# Nanobody substitutions against an Alicyclobacillus phosphodiesterase

An aspartate on a helix, with small alanines beside it, marks this site on the RNA 2',3'-cyclic phosphodiesterase from Alicyclobacillus. All structures and outcomes here are predictions, with no binding measurements behind them.

Target sequence: MTAVARLFIGVELDAAAKETLRRWQDRLRAWGVTARWTRAPLLHMTVLFLGEVPETDVDAVAAASTYMLAEEQAVVLTVDRLGMFWRNRILWAGTPPACAAEFARVHHRLAAGLRADLGLVIDDRPFQAHITLARDLHRPFPTDWLRHPGFPDAGFCMPVNALALFASERPAGQVVHRALVRLPFGRSAGRC

Starting nanobody: QVQLVESGGGSVQPGESLRLSCQASGRRRIPYAMAWYRQAPGKQRELVARISFVGDAVYGDSAWGRFTISRDNTRNTVYLQMTSLNVEDTAVYYCNGKIGKRVGTGDEDDYWGRGTQVTVSS

Predicted starting complex, target first:
Amino acid sequence: MTAVARLFIGVELDAAAKETLRRWQDRLRAWGVTARWTRAPLLHMTVLFLGEVPETDVDAVAAASTYMLAEEQAVVLTVDRLGMFWRNRILWAGTPPACAAEFARVHHRLAAGLRADLGLVIDDRPFQAHITLARDLHRPFPTDWLRHPGFPDAGFCMPVNALALFASERPAGQVVHRALVRLPFGRSAGRC
Amino acid sequence: QVQLVESGGGSVQPGESLRLSCQASGRRRIPYAMAWYRQAPGKQRELVARISFVGDAVYGDSAWGRFTISRDNTRNTVYLQMTSLNVEDTAVYYCNGKIGKRVGTGDEDDYWGRGTQVTVSS
């Protein structure tokens, strides 16, 4: 009887960031990469996947997450590389190690707090900062193509002053990520 | 453990306004739902207004159209703006907060403030 929401906490990308990633996707496609490309509205970076949560508990998750971030320093998202999870056939845009470490800190803070305060069962696999660009990747590709002279843009930088709590839904079989509530950091990010 | 502290009560004349505040404190937990209840002498406690963490509000019959509940999640504070007060609004106003114990169990704790007196008299 209890309806559930499939939840994750993540970064909403601004229009400039999405446009950069769209140009990356177009170039990879033109260079022969065959995959199922992520539509622009779905481009995001997951910080913490929560799985299925009863809809009646979504407010409690939002409140606890806000509490965890209230003393946290916001992060600047830098995206400057390509990669793949070949076993999963996922092509992604990635961050430098220092940026990945900042988001890993936030990931661990949220996971620890939500486990302790709400008893959520949260996957303990290592956090890997990435933005999925495509799925069902047919063949491996050279990730150093980002440095090729014909590749557009070297990436982007975006201050992240808030995360969002998302519900992942499949109306009529198509995925939609609906932002339920904004989760601000206690202190603003620096500039790029 | 969460503590709720009300403020803003007092004596006013009919037609005047008051703003009640309730601040939740507690290091580990934030109430996901907060509410105002009131109890006049000789009457049962009644819901005045309730607000979810995302800001959805529900009003009791006595508050409809005259009172507004709001919350500031950065200060962990809920407010009740009361306008067009009349003598029937005289009561002790209590802040209530709900904290879930565990997701999926339906268990939750209610927390109550000590109350703040509102008196409306000529």
């Amino acid at each position: 009887m209890t309806a559930v929401a499939r939840l994750f906490i993540g970064v909403e990308l601004d229009a400039a960031a999405k446009e950069t990633l769209r140009r990356w996707q177009d170039r990879l496609r033109a260079w022969g990469v065959t995959a199922r490309w992520t539509r622009a509205p779905l481009l995001h970076m997951t910080v913490l996947f929560l799985g299925e949560v009863p809809e009646t508990d979504v407010d409690a998750v939002a409140a606890a997450s806000t509490y965890m971030l209230a003393e946290e320093q916001a992060v600047v998202l830098t995206v400057d590389r390509l990669g793949m999870f070949w076993r999963n056939r996922i092509l992604w845009a990635g961050t430098p190690p220092a940026c990945a470490a900042e988001f890993a800190r936030v990931h661990h803070r949220l996971a620890a707090g939500l486990r302790a305060d709400l008893g959520l069962v949260i996957d303990d696999r290592p956090f890997q900062a990435h933005i999925t660009l495509a799925r069902d990747l047919h063949r491996p590709f050279p990730t150093d193509w980002l440095r090729h002279p014909g590749f557009p843009d070297a990436g982007f930088c975006m201050p992240v002053n808030a995360l969002a709590l998302f519900a992942s839904e499949r109306p009529a079989g198509q995925v939609v990520h609906r932002a339920l509530v904004r989760l601000p950091f206690g202190r603003s990010a620096g500039r790029c | 453990q969460v503590q709720l502290v009300e403020s803003g009560g007092g004596s006013v004349q009919p037609g005047e306004s008051l703003r009640l505040s309730c601040q939740a404190s507690g290091r580990r937990r934030i109430p996901y739902a907060m509410a105002w209840y009131r109890q006049a002498p000789g009457k049962q406690r009644e819901l005045v207004a309730r607000i979810s963490f995302v800001g959805d509000a529900v009003y009791g019959d006595s508050a409809w159209g005259r009172f507004t509940i709001s919350r500031d999640n950065t200060r962990n504070t809920v407010y009740l703006q009361m306008t067009s007060l009349n003598v029937e609004d005289t009561a002790v106003y209590y802040c209530n907060g709900k904290i879930g114990k565990r997701v999926g169990t339906g268990d939750e704790d209610d927390y109550w403030g000590r109350g703040t007196q509102v008196t409306v008299s000529s």

Numbering is sequential along each chain and follows no antibody scheme. Residues belong to the nanobody unless marked as the target's. Each step modifies the baseline, the best design so far.

At the start, CDR1 and CDR2 lie against the target helix running from that aspartate, Asp59, to Tyr67. CDR3 reaches target Asp57 and Leu118.

## Step 1: P31R and F53R

What happens with arginines in CDR1 and CDR2?

Result: The variant ranks lower and cannot be placed reliably. Pro31 only grazes target Ala63, but Phe53 covers target Asp59, Ala62, Ala63 and Thr66. That largely nonpolar patch probably suits a ring better than a charge.

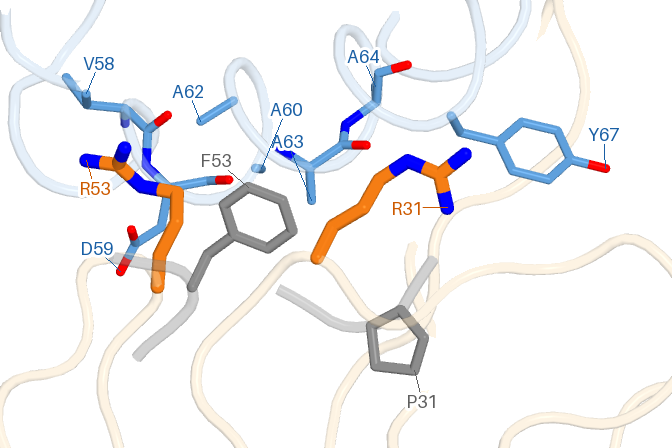
F53R and P31R are overlaid on the earlier pose near target Asp59, Ala62 and Ala63, with old side chains gray, new ones orange and target residues blue. Here and below, any dashes link polar atoms that lie close in one sampled model; the text follows the consensus of the predictions, so the two can differ.

## Step 2: R27F and F53L

How does the design fare when CDR1 gains a ring and CDR2 loses one?

Result: Predicted affinity is lower, and the binding mode is uncertain. Arg27 hydrogen-bonds to target Tyr67 through its backbone, which phenylalanine could also do. Leucine may cover less of the helix than Phe53.

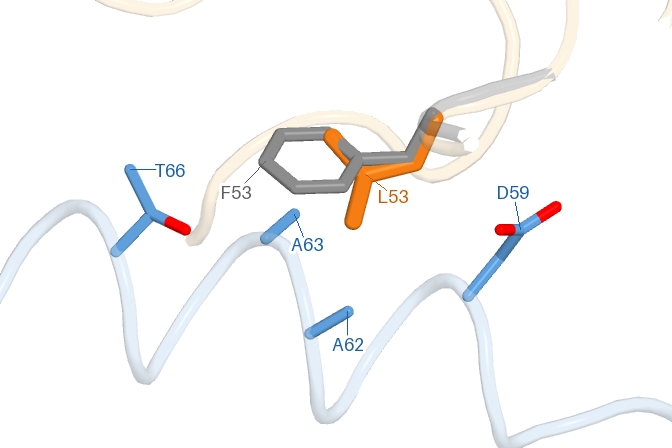
F53L is overlaid on the earlier pose beside target Asp59, Ala62, Ala63 and Thr66.

## Step 3: G100V and G104S

Can these CDR3 glycines take side chains?

Result: The pair is predicted to be damaging, with no dependable model of the complex. In the baseline, Gly100 brushes target Asp117 and Leu118, and the Gly104 backbone hydrogen-bonds to target Asp57. Side chains may restrict the loop shape behind that bond.

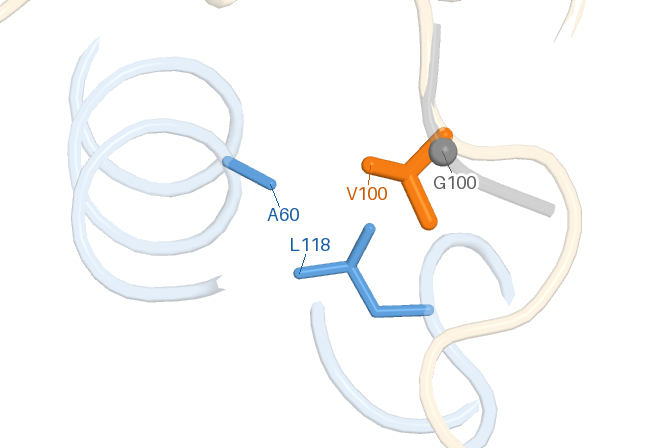
G100V is shown with target Ala60 and Leu118.

## Step 4: R28Y, I30L, F53L and R102N

What follows from changing all three CDRs?

Result: This combination ranks lower, its placement unresolved. It reshapes Ile30 and Phe53, which share target Thr66, and replaces the arginines next to target Tyr67 and Gly119. A poorer fit along the helix is plausible, but no single cause stands out.

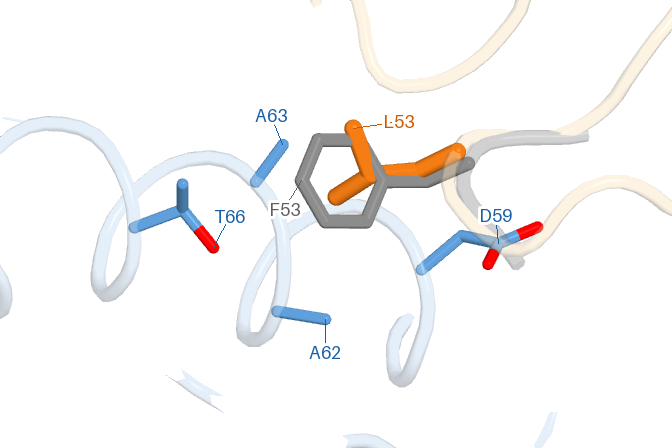
F53L is superimposed on the earlier pose near target Ala62, Ala63 and Thr66.

## Step 5: R28S, F53W, V54I and G100N

How do bulkier CDR2 residues fare alongside polar substitutions elsewhere?

Result: Predicted affinity is lower, and no trustworthy pose emerges. Tryptophan may fit the Phe53 patch poorly, though the changes beside target Tyr67, Val181 and Leu118 could also contribute.

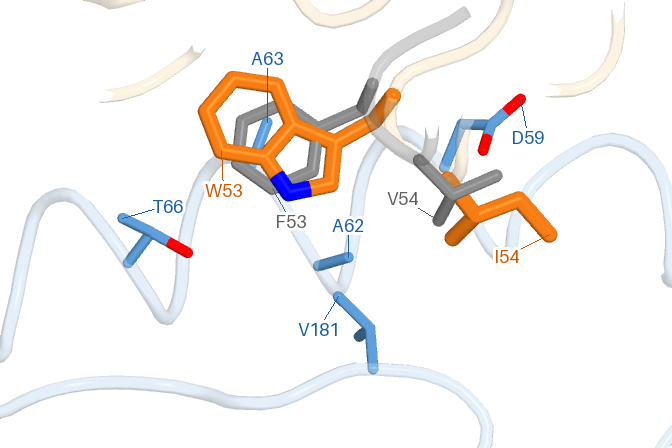
F53W and V54I appear with target Asp59, Ala62, Thr66 and Val181.

## Step 6: R28T and V54L

What do threonine in CDR1 and leucine in CDR2 bring?

Result: The design ranks far higher and becomes the baseline, carrying both substitutions forward. Val54 hardly reaches target Asp59 and Val181, whereas the longer Leu54 rests against both and makes a backbone hydrogen bond to that aspartate. Thr28 loses the backbone bond Arg28 made to target Tyr67.

Elsewhere, Ser52 gains a hydrogen bond to target Asp59, and Lys101 engages the target's Thr56 backbone and Asp57 carboxylate. Arg29 loses its bond to the backbone of target Asp117. The gain may reflect a broader settling of the loops.

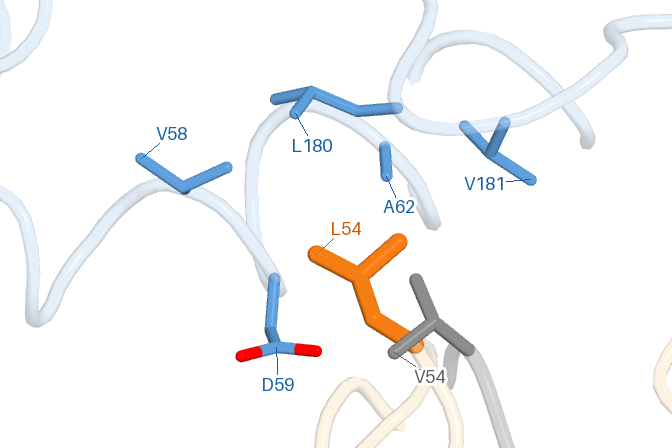
V54L is shown with target Asp59, Ala62, Leu180 and Val181.

## Step 7: R29K and S52L

What comes of exchanging one basic residue for another and a hydroxyl for a hydrocarbon?

Result: Predicted affinity is much higher, so both substitutions join the baseline. Lys29 keeps the arginine's salt bridge to target Asp117. Leu52 trades serine's hydrogen bond for close contact with target Asp59, while Leu54 reaches target Ala62 and Arg27 meets target Glu71. The added coverage may outweigh the contacts lost between Val103 and target Leu118 and between Gly104 and target Asp57.

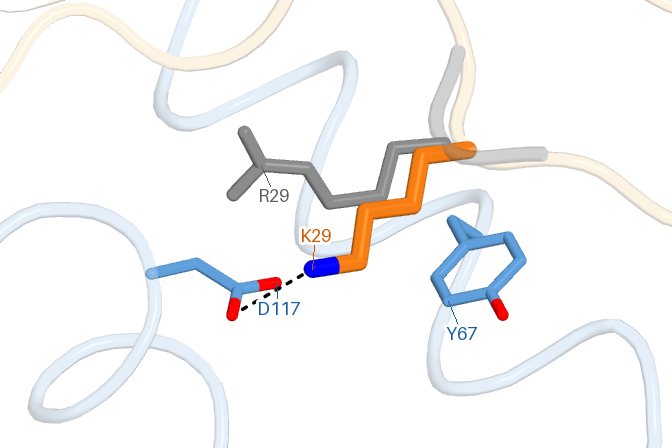
R29K is shown with target Tyr67 and Asp117.

## Step 8: V58E, G100R, K101R and E108D

How does this rearrangement of charges play out?

Result: It is predicted to be advantageous, and all four substitutions enter the baseline. Arg100 takes over from Lys101, bonding to the target's Thr56 backbone and forming a salt bridge with target Asp57. It also lies against target Ala60 and Leu118, which glycine only skimmed, so its length and charge both seem useful.

Arg101 makes only glancing contact, and positions 58 and 108 have no steady target partner before or after. Val103 and Gly104 recover the contacts lost in step 7, while Arg102 loses a bond to the backbone of target Ala116.

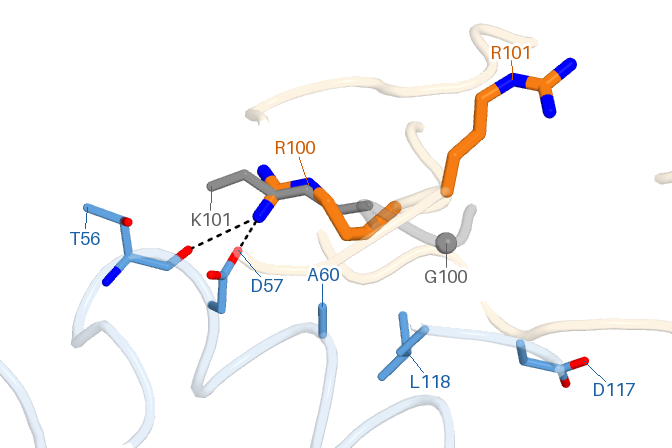
G100R and K101R appear with target Thr56, Asp57, Ala60 and Leu118.

## Step 9: Y32I and F53G

What happens when both these rings are removed?

Result: The variant ranks far lower and lacks a credible pose. In the baseline, Tyr32 covers target Asp59 and Ala60, beside the patch under Phe53. Isoleucine and glycine probably leave much of that surface bare.

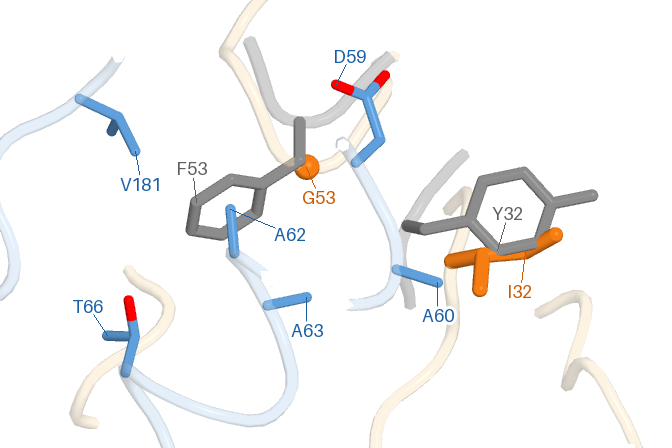
F53G and Y32I are shown with target Asp59, Ala60, Ala63 and Thr66.

## Step 10: Y32R and V103S

How do polar replacements do in CDR1 and CDR3?

Result: Predicted affinity is lower. Arg32 keeps the tyrosine's partners. Ser103 retains the backbone bond to target Leu118 and hydrogen-bonds to target Asp57, but gives up valine's nonpolar contact with target Leu118 and Leu120. Leu54 also leaves target Ala62. The new bond may not repay the lost burial.

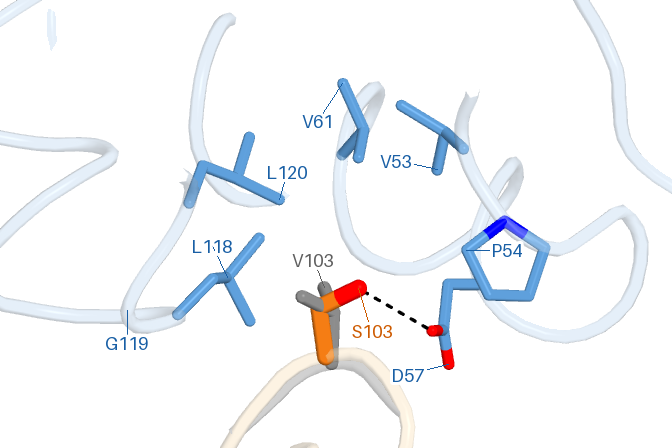
V103S is shown with target Asp57, Leu118 and Leu120.

## Step 11: Y32L, F53Y, R100K and G104A

What is the effect of four fairly conservative substitutions?

Result: They are predicted to be severely damaging, leaving the pose in doubt. Leu32 removes a ring and Tyr53 adds a hydroxyl at the helix, while Lys100 and Ala104 alter residues that bond to target Asp57. Small mismatches may add up.

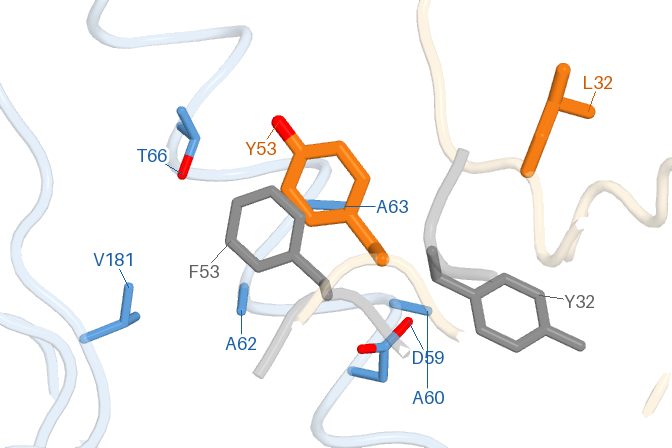
F53Y and Y32L appear with target Asp59, Ala60, Ala62 and Ala63.

## Step 12: T28A and V103Y

What if position 28 shrinks while position 103 grows?

Result: The pair is predicted to be tolerated, ranking about level, and the baseline stays. Alanine, like threonine, only brushes target Tyr67. Tyr103 keeps the backbone bond to target Leu118, but its side chain leaves that residue for target Pro54 and Gly119 while still meeting target Asp57 and Leu120. Leu54 loses target Ala62, so gains and losses may balance.

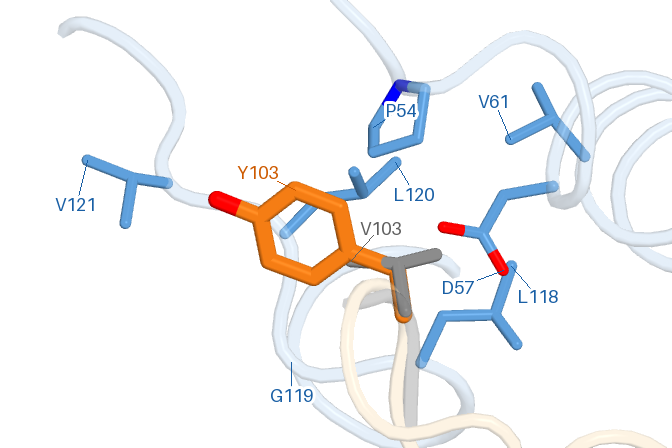
V103Y is shown with target Pro54, Asp57, Gly119 and Leu120.

## Step 13: Y32L and F53W

How does leucine at 32 combine with a larger ring at 53?

Result: Predicted affinity is much lower. Leu32 keeps the tyrosine's partners, but Trp53 and Ile30 both lose target Thr66. Leu52 parts from target Asp59, and Arg100 loses its bond to target Thr56. The bulkier ring may unsettle its neighbors, though its effect is not isolated.

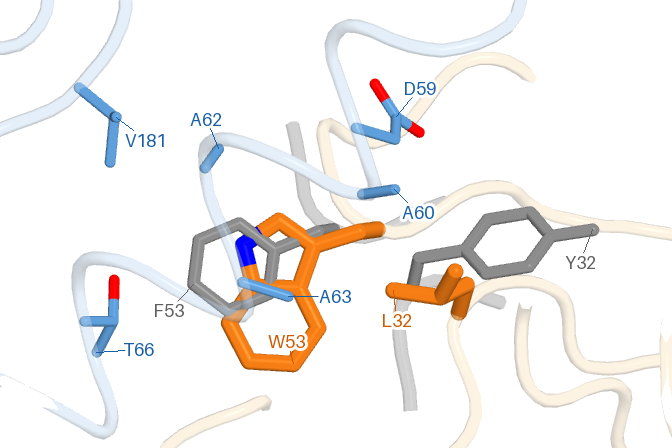
F53W and Y32L are shown with target Asp59, Ala60, Ala63 and Thr66.

## Step 14: T28M and F53E

What do methionine in CDR1 and an acid in CDR2 do?

Result: The design ranks lower. Met28 stays peripheral. Glu53 keeps most of the ring's contacts and hydrogen-bonds to target Thr66, but a carboxylate over alanines and near target Asp59 is probably costly. Leu54 shifts from target Ala62 to target Val58.

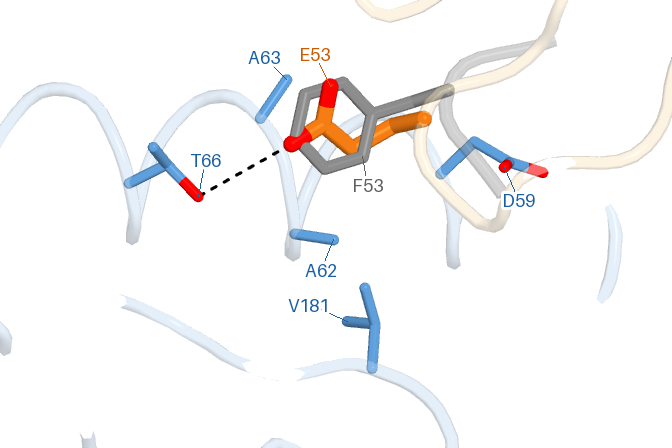
F53E appears with target Asp59, Ala62, Ala63 and Thr66.

## Step 15: Y32R and R100Y

Can tyrosine and arginine trade places?

Result: The swap is predicted to be strongly damaging. Arg32 picks up the bond to the target's Thr56 backbone but leaves target Asp59. Tyr100 offers target Asp57 a neutral hydrogen bond in place of the salt bridge and loses target Leu118, both likely costs.

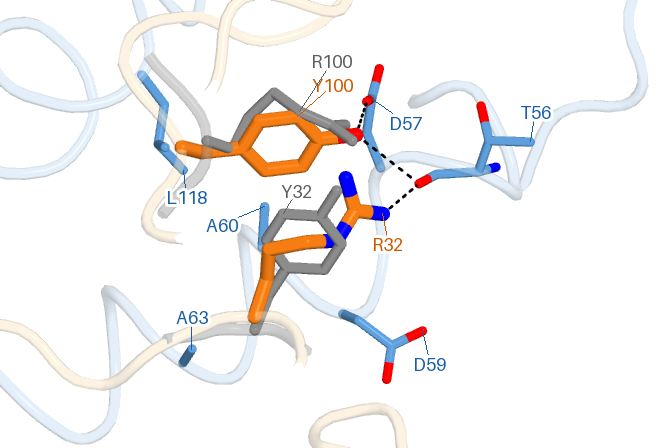
R100Y and Y32R are shown with target Thr56, Asp57, Asp59 and Ala60.

## Step 16: L52D, R100Y, R102D and G104R

What follows from adding aspartates and relocating an arginine?

Result: The variant ranks far lower, with no reliable placement. Asp52 would put negative charge where leucine meets target Asp59, and Tyr100 cannot form a salt bridge with target Asp57. Arg102 has little contact to lose, but replacing Gly104 may distort the loop.

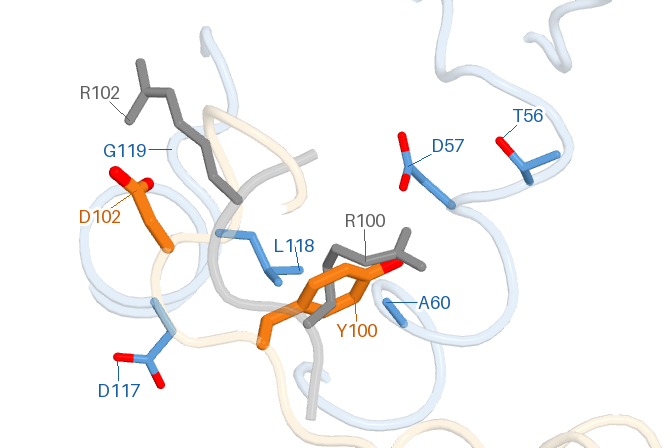
R100Y and R102D are overlaid on the earlier pose near target Asp57, Asp117 and Leu118.

## Step 17: Y32R and L54V

What happens when valine returns to 54 alongside arginine at 32?

Result: Predicted affinity is lower. Arg32 keeps target Asp59 and Ala60. Val54 retains its backbone bond and trades target Ala62 for target Leu180, while Phe53 gains target Val181. These modest shifts do not clearly explain the decline.

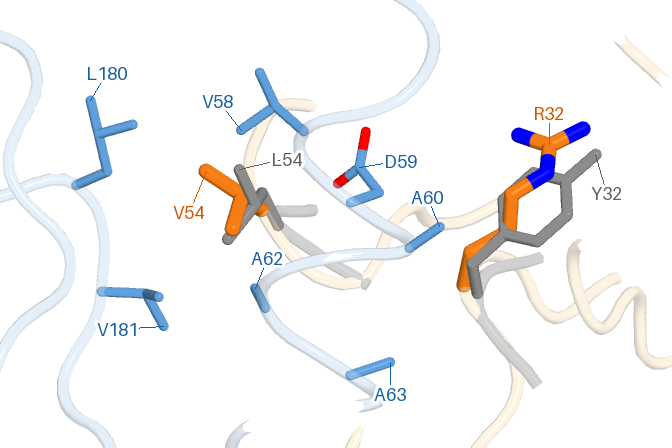
L54V and Y32R appear with target Asp59, Ala62, Leu180 and Val181.

## Step 18: Y32W, L52V, F53L and R100F

How does an entirely hydrophobic set of replacements fare?

Result: It ranks far lower, and its pose is unsettled. Phe100 cannot reproduce arginine's bonds to target Thr56 and Asp57. The other substitutions resize side chains around target Asp59, probably spoiling their fit.

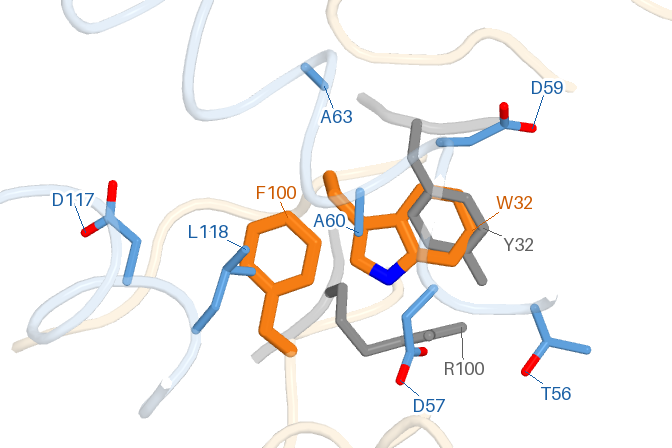
R100F and Y32W are shown with target Thr56, Asp57, Ala60 and Leu118.

## What the predictions favor

The best design comes from step 8. It carries R28T, R29K, S52L, V54L, V58E, G100R, K101R and E108D, ranks far above the start and has a confidently predicted interface.

Final nanobody: QVQLVESGGGSVQPGESLRLSCQASGRTKIPYAMAWYRQAPGKQRELVARILFLGDAEYGDSAWGRFTISRDNTRNTVYLQMTSLNVEDTAVYYCNGKIRRRVGTGDDDDYWGRGTQVTVSS

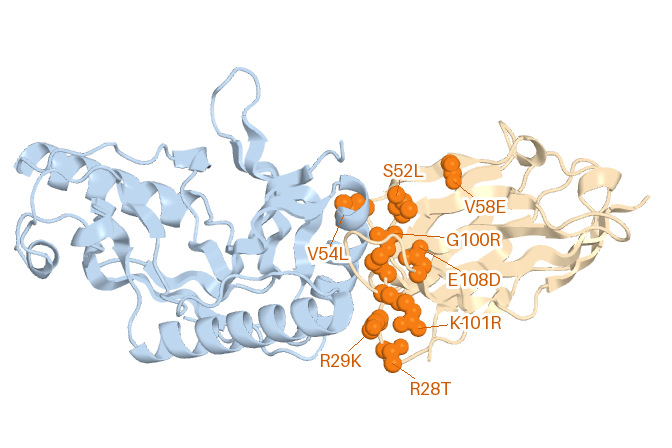
The final complex shows the target in pale blue, the nanobody in pale orange and side chains that differ from the start as orange spheres.

Because substitutions always come in groups, preferences at single positions are inferences. The predictions favor aromatic and nonpolar cover around target Asp59 and along its helix, supplied by Ile30, Tyr32, Leu52, Phe53 and Leu54. The backbones at 53 and 54 provide hydrogen bonds to that aspartate.

Positive charge is favored near the target's other acids, with Arg100 at target Asp57, Arg27 at target Glu71 and Lys29 beside target Asp117. Position 103 suits valine or tyrosine against target Leu120, with a backbone bond to target Leu118, and Gly104 bonds to target Asp57. Position 28 appears permissive.

The predictions argue against acids near target Asp59, a small polar residue at 103 and side chains at 104. Every variant that replaces Tyr32, Phe53 or Arg100 ranks lower, so they favor keeping both rings and that arginine.